The target was ferredoxin from Nocardia.

Target sequence: MTDLTIQNAINHLLGCHRRCEHQITESLGRGGEHATARHVQTLRDCSELCRVAGDMLDRNSEWDSRVCELTARVCTDTAERCDRLGETACASVCRAAAEACHAFVSAAAV

Starting nanobody, numbered sequentially rather than by an antibody scheme: EVQLVESGGGVVQPGRSLRLSCAASGFTFSDYYMHWVRQAPGKGLEWIGNIATLGTTGYNPSLKSLVTISRDDSTNTLYLQMNSLRAEDTAIYYCARPKGPFKPASKISALAYWGKGTLVTVSS

Here is the predicted structure of the unmutated complex.
Amino acid sequence: MTDLTIQNAINHLLGCHRRCEHQITESLGRGGEHATARHVQTLRDCSELCRVAGDMLDRNSEWDSRVCELTARVCTDTAERCDRLGETACASVCRAAAEACHAFVSAAAV
Amino acid sequence: EVQLVESGGGVVQPGRSLRLSCAASGFTFSDYYMHWVRQAPGKGLEWIGNIATLGTTGYNPSLKSLVTISRDDSTNTLYLQMNSLRAEDTAIYYCARPKGPFKPASKISALAYWGKGTLVTVSS
Repeated sequence: MTDLTIQNAINHLLGCHRRCEHQITESLGRGGEHATARHVQTLRDCSELCRVAGDMLDRNSEWDSRVCELTARVCTDTAERCDRLGETACASVCRAAAEACHAFVSAAAV
Repeated sequence: EVQLVESGGGVVQPGRSLRLSCAASGFTFSDYYMHWVRQAPGKGLEWIGNIATLGTTGYNPSLKSLVTISRDDSTNTLYLQMNSLRAEDTAIYYCARPKGPFKPASKISALAYWGKGTLVTVSS
């Protein structure tokens, strides 16, 4: 596993954490289907997992691959929900974090 | 004792598909990344791809359009689906496991347990 792959995943995860936190405020301000409890909880769960995964990568946690695999799935689902609601900036950031997690989780022998 | 047993090899015509299996025993299969590696006659080992514990796959970029890796944790079985086979895909195919759980092998030399391999011959 290259240091660049790990650092790239951390950077994307922290960026996704921040974007999801900003999106909660934006979505609550828009109201309607953007401000449903389910959508806000989706964004909150994604935000929390991204921060935790980034921290675990930073300290080489024995759980880092497993948390990143879960986080990638949550980021993918969050991106799909954001796209359906037209929250495309958040969707893009979540998708990039999921891809960076996949690269970390599946990086292997050359 | 860790055991990995590949099966499903044989002679196939170019353009056909083939699915290989790897039966695993002697360890908690669901806790481990599993890898596929092949060796063509007279060539070195070539990594095909891996599958993580929750099913995330990674592939050698030169092979990713050809192969799909899957796992069935209820039967402790790893699979390799190969499509549109070519003569250059003739090789012995091995399944392999890293030394420890939850992380992939970072290189082929870090794969600690290997099967004996199954031969795939792609020939007219």

Every structure and outcome here reflects a computed prediction of the interface, not a laboratory measurement.

The first variant made two swaps in the binder: T to L at position 53 in CDR2, and F to R at position 102 in CDR3. T53 had only grazed target R66 and E69, while F102 had rested against R66. Of the two designs, the variant was predicted to be the far better binder, and it became the parent sequence. L53 packed against R66 and made a backbone hydrogen bond to E69. Binder A52 and L54 gained packing on target E69 and R66 respectively, and binder Y33 gained a hydrogen bond to target S65. A snugger CDR2 may have outweighed placing R102 near the like charge of R66, although the swaps were not tested separately.

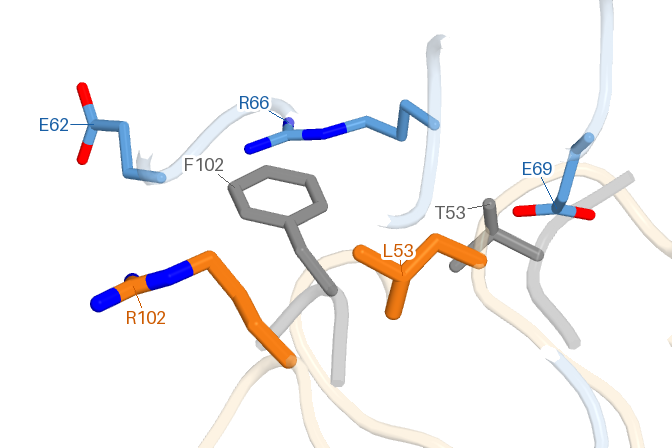
F to R at position 102 and T to L at position 53, with old side chains gray, new ones orange, and target E62, R66 and E69 blue. Here and below, any dashes link polar atoms that lie close in one sampled model; the text goes by what most predictions agree on, which may be fewer bonds.

The next swap was L to E at position 53, where leucine had contacted target R66 and E69. It was predicted to leave the binder far less able to bind, and the parent sequence stayed. No reliable pose emerged. Glutamate might seem a natural partner for R66, but it probably sacrificed nonpolar packing while bringing a negative charge close to E69.

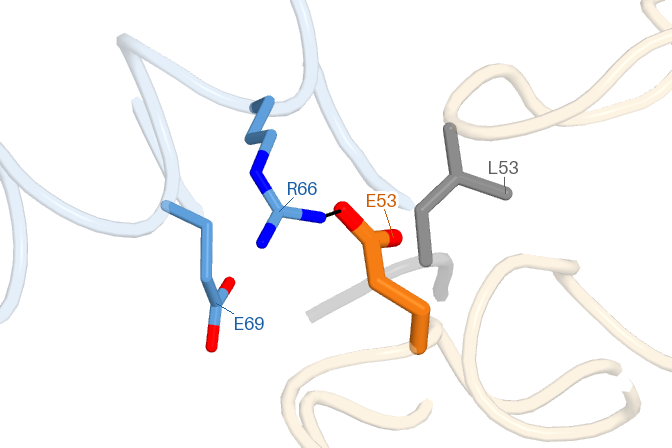
L to E at position 53, with target R66 and E69.

Another variant combined R to L at position 102 with S to G at position 106. R102 had sat near target R66, and binder S106 had brushed target M1 and A107 to A109. In the prediction, this binder fell far short of the parent sequence. L102 packed against target W63, G106 stayed in light contact, and binder K103 gained packing on target E62, but the contacts recently gained by Y33, A52 and L54 disappeared. Those losses may have cost more than relieving the charge repulsion saved.

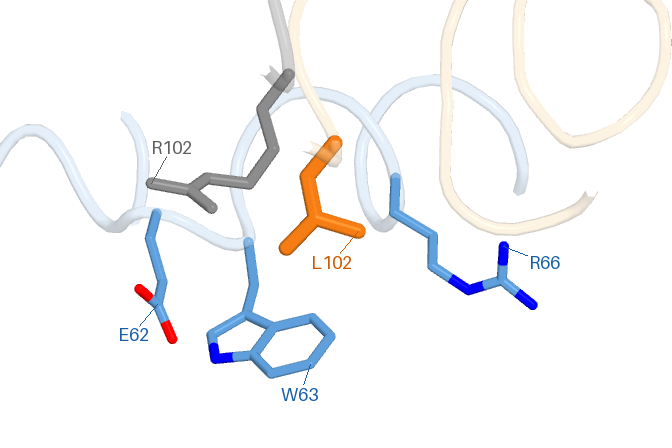
R to L at position 102, with target E62, W63 and R66.

A to G at position 52 changed a residue that had packed against target E69. This presumably made the binder far inferior to the parent sequence. The complex could not be modelled with confidence. Glycine removes the methyl group and frees the backbone, either of which could have unsettled CDR2.

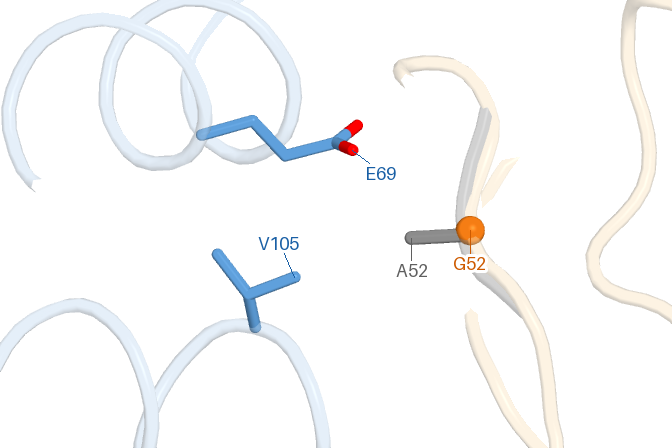
A to G at position 52, laid onto the parent's pose, with target E69 and V105.

Next came T to Y at position 56. The threonine had hydrogen-bonded to target E69 and R73 and packed against target E69, H102 and V105. Between parent sequence and variant, the parent was expected to bind far better. The variant had no dependable placement, perhaps because a rigid aromatic ring was too bulky for this spot.

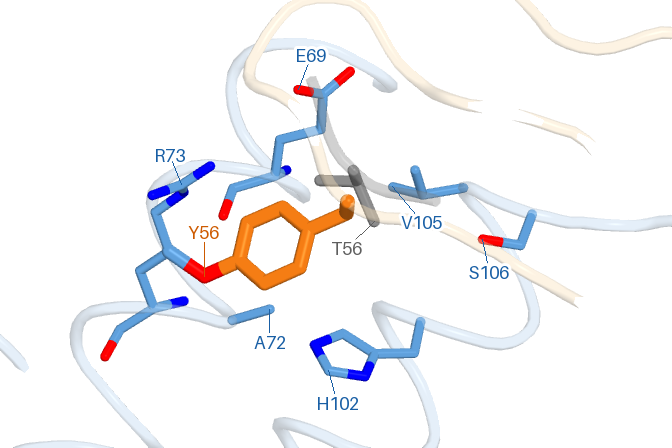
T to Y at position 56, with target E69, A72, R73, H102, V105 and S106.

L to Q at position 53 replaced the leucine lying against target R66 with a polar residue of similar size. The variant was thought, by prediction, to be less able to bind. Q53 kept both the R66 packing and the backbone bond to target E69, and binder K103 gained a hydrogen bond to target N60. The contacts therefore did not explain the decline, though leucine may better suit the hydrocarbon stem of arginine.

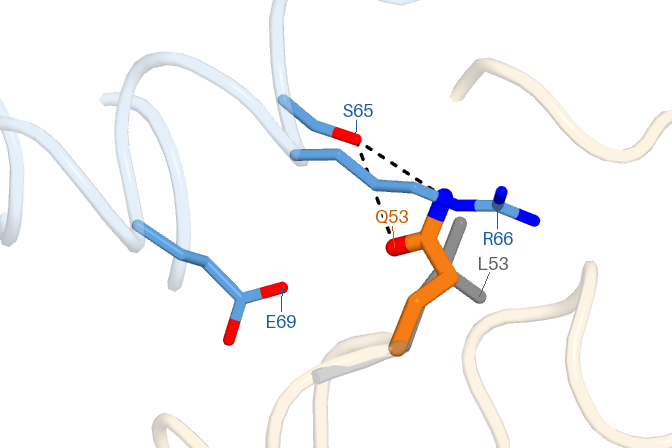
L to Q at position 53, with target S65, R66 and E69.

A to K at position 52 was then paired with A to F at position 105. A52 had lain against target E69, while A105 had only skimmed target A107 and A109. The binder bearing both was computed to underperform the parent sequence by a wide margin. It found no convincing pose. Lysine could in principle pair with E69, but either enlarged side chain may have lacked room.

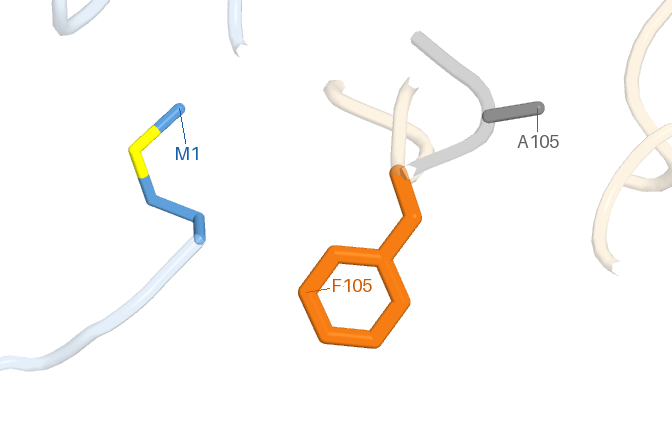
A to F at position 105, laid onto the parent's pose, with target M1.

A to F at position 52, on its own, put a ring where a methyl group had met target E69. The resulting binder was presumably much inferior to the parent sequence. Its position on the target was uncertain. Together with the glycine and lysine variants, this suggested a space that fitted alanine closely.

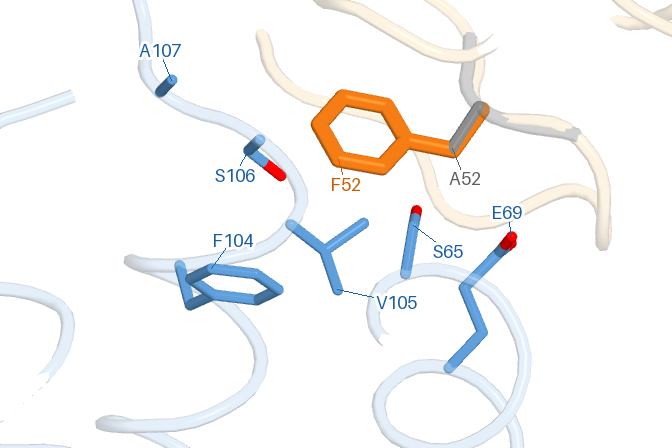
A to F at position 52, laid onto the parent's pose, with target S65, E69 and F104 to A107.

The following variant joined L to Q at position 53 with L to G at position 54. Both leucines had packed against target R66, and L54 had also covered target E69 and bonded through its backbone to E69 and R73. The better predicted binder, by far, was the parent sequence. No trustworthy complex was obtained. Because Q53 alone had done less harm, losing the L54 side chain probably added to the damage.

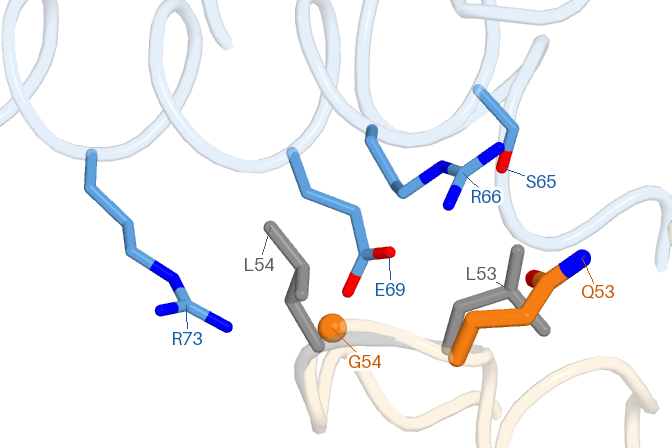
L to G at position 54 and L to Q at position 53, laid onto the parent's pose, with target S65, R66, E69 and R73.

The same leucines, next to target R66 and E69, were then changed by L to W at position 53 and L to N at position 54. This was expected to leave the binder far less able to bind. The modelling settled on no clear arrangement. Tryptophan's bulk, asparagine's polarity or both could have spoiled the packing.

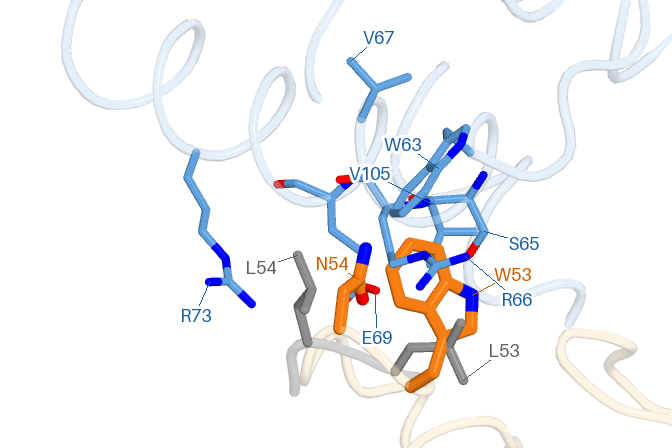
L to N at position 54 and L to W at position 53, laid onto the parent's pose, with target residues including R66, E69 and R73.

L to T at position 53 came with T to I at position 56. L53 had leaned on target R66, and T56 had hydrogen-bonded to target E69 and R73. As modelled, this binder underperformed the parent sequence. T53 hydrogen-bonded to E69 but gave up the R66 packing, while I56 kept its position's packing without the hydrogen bonds. CDR3 gained contacts with target S61, E62 and W63, but binder Y33 lost its bond to target S65. Removing L53 might account for the decline, so isoleucine could not be judged alone.

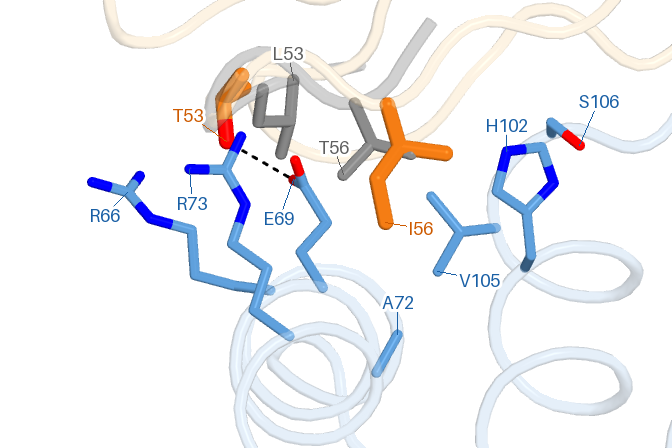
T to I at position 56 and L to T at position 53, with target residues including R66, E69, H102 and V105.

S to P at position 106 altered a CDR3 residue that had lightly touched target M1 and A107 to A109. For binding, the swap presumably made the design far inferior to the parent sequence. No well-defined pose resulted. Proline restricts the backbone and removes its amide hydrogen, so it may have distorted the loop.

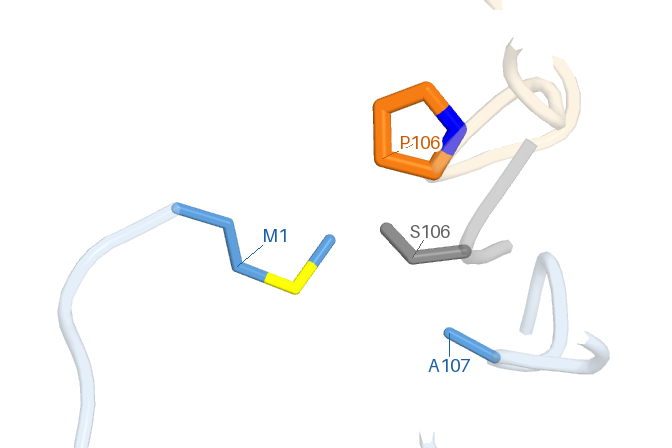
S to P at position 106, with target M1 and A107.

Y to W at position 33, in CDR1, was combined with S to G at position 106. Y33 had hydrogen-bonded to target S65 and to the backbone of target V105, against which it also packed; binder S106 had grazed the target's chain ends. Of the two designs, the parent sequence was predicted to bind far better. The variant could not be placed reliably. Losing the tyrosine hydroxyl was a plausible cause, but G106 had also appeared in an earlier unfavorable pair.

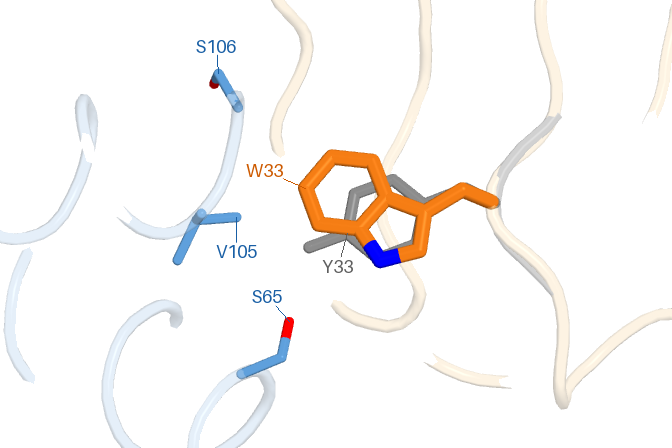
Y to W at position 33, laid onto the parent's pose, with target S65, V105 and S106.

T to M at position 56 replaced the threonine that had bonded to target E69 and R73. The swap was predicted to leave the binder better able to bind, and this variant became the parent sequence. M56 lost the side-chain hydrogen bonds but kept the backbone bond to E69 and the packing against target E69, H102 and V105. A flexible, unbranched side chain probably fitted this surface better than threonine or tyrosine, and it preserved a backbone bond that the isoleucine variant had lost.

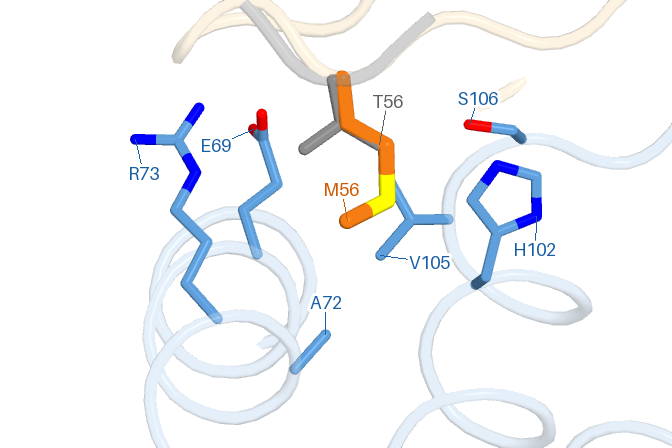
T to M at position 56, with target E69, A72, R73, H102, V105 and S106.

N to F at position 50 changed a CDR2 residue that had hydrogen-bonded to the backbone of target A107. The binder bearing it greatly underperformed the new parent sequence in the prediction. F50 packed against target V105 and S106, and binder D31 gained a salt bridge to target R66. However, the A107 bond was gone, and framework W47 no longer rested on target A108. The ring may have displaced the target's C-terminal tail.

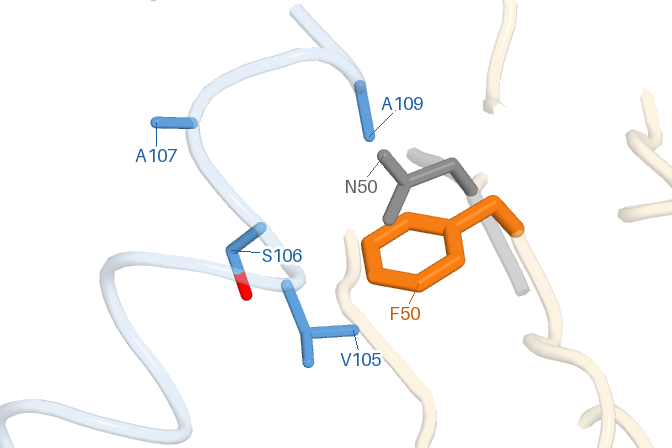
N to F at position 50, with target V105, S106, A107 and A109.

K to H at position 103 exchanged a lysine that had formed a salt bridge with target D64 and hydrogen bonds to target N60 and the S61 backbone. This presumably left the binder far inferior to the parent sequence. H103 held no consistent contact, although binder D31 again paired with target R66. Shorter and mostly uncharged, histidine probably could not replace lysine's reach or charge.

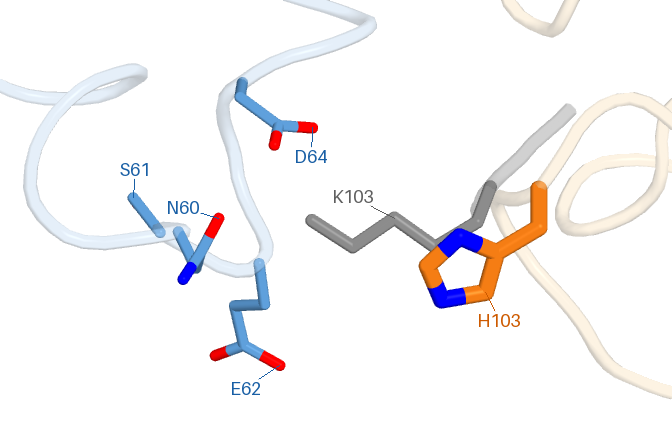
K to H at position 103, with target N60, S61, E62 and D64.

L to D at position 54 was tried with S to M at position 106. L54 had packed against target R66 and E69, and in this parent binder S106 had hydrogen-bonded to the backbones of target M1 and V110. The parent sequence was computed to be much the better binder. The variant lacked a credible pose. Aspartate may have repelled E69, or methionine may have crowded the target's chain ends.

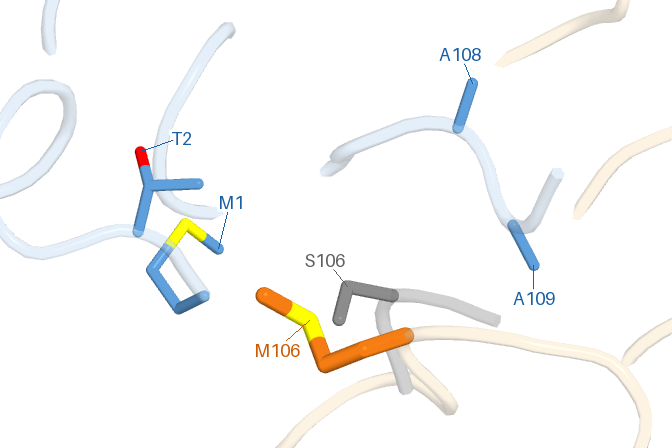
S to M at position 106, laid onto the parent's pose, with target M1, T2, A108 and A109.

A to V at position 105 enlarged a residue that had only skimmed target A107 and A109. The variant was expected to be better able to bind than the parent sequence, and the swap was kept. The valine itself made only glancing contact with target A107 to A109, but binder I108 gained a backbone-to-backbone hydrogen bond with target V110. The benefit was probably indirect, with the branched side chain steadying CDR3 beside the tail.

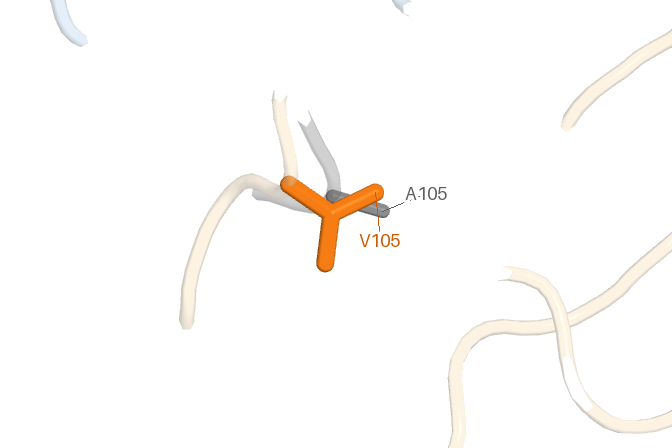
A to V at position 105, with no target residue close enough to be drawn.

The best design overall carried L53, M56, R102 and V105, and was predicted to bind far better than the start, with a confidently modelled interface.

Final sequence: EVQLVESGGGVVQPGRSLRLSCAASGFTFSDYYMHWVRQAPGKGLEWIGNIALLGMTGYNPSLKSLVTISRDDSTNTLYLQMNSLRAEDTAIYYCARPKGPRKPVSKISALAYWGKGTLVTVSS

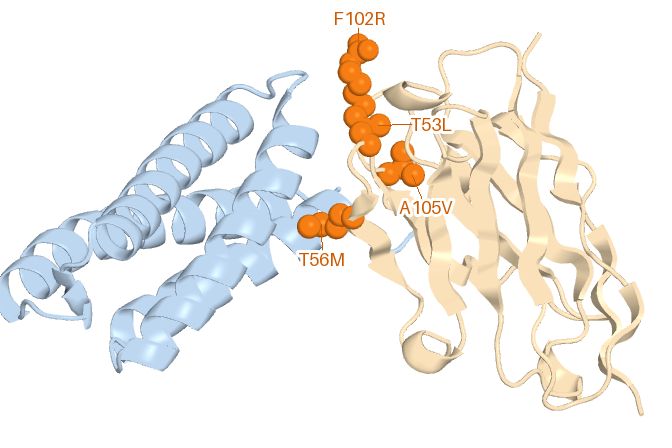
The whole final complex, with the target pale blue, the binder pale orange, and side chains that differ from the start as orange spheres.

Taken together, the predictions favored a CDR2 fitted closely to the target helix bearing R66 and E69, with the backbone of binder positions 53 to 56 hydrogen-bonding to E69. The preferred side chains were nonpolar despite those target charges: a small alanine at 52, leucines at 53 and 54, and a flexible methionine at 56 reaching target H102 and V105. Polar binder residues were favored where they had specific partners on the target: Y33 with S65, N50 with the A107 backbone, and the long, positive K103 with D64. Binder R102 ended in a salt bridge with target E62, though its own contribution was never isolated.

At the target's chain ends, the favored binder made contact through W47, P104, S106 and I108, and had a valine at 105. The predictions argued against glycine or bulk at 52, polar or acidic residues at 53, aromatic rings at 50 and 56, histidine at 103 and proline at 106. Replacing Y33 or L54 also looked unfavorable, though only paired swaps tested those positions.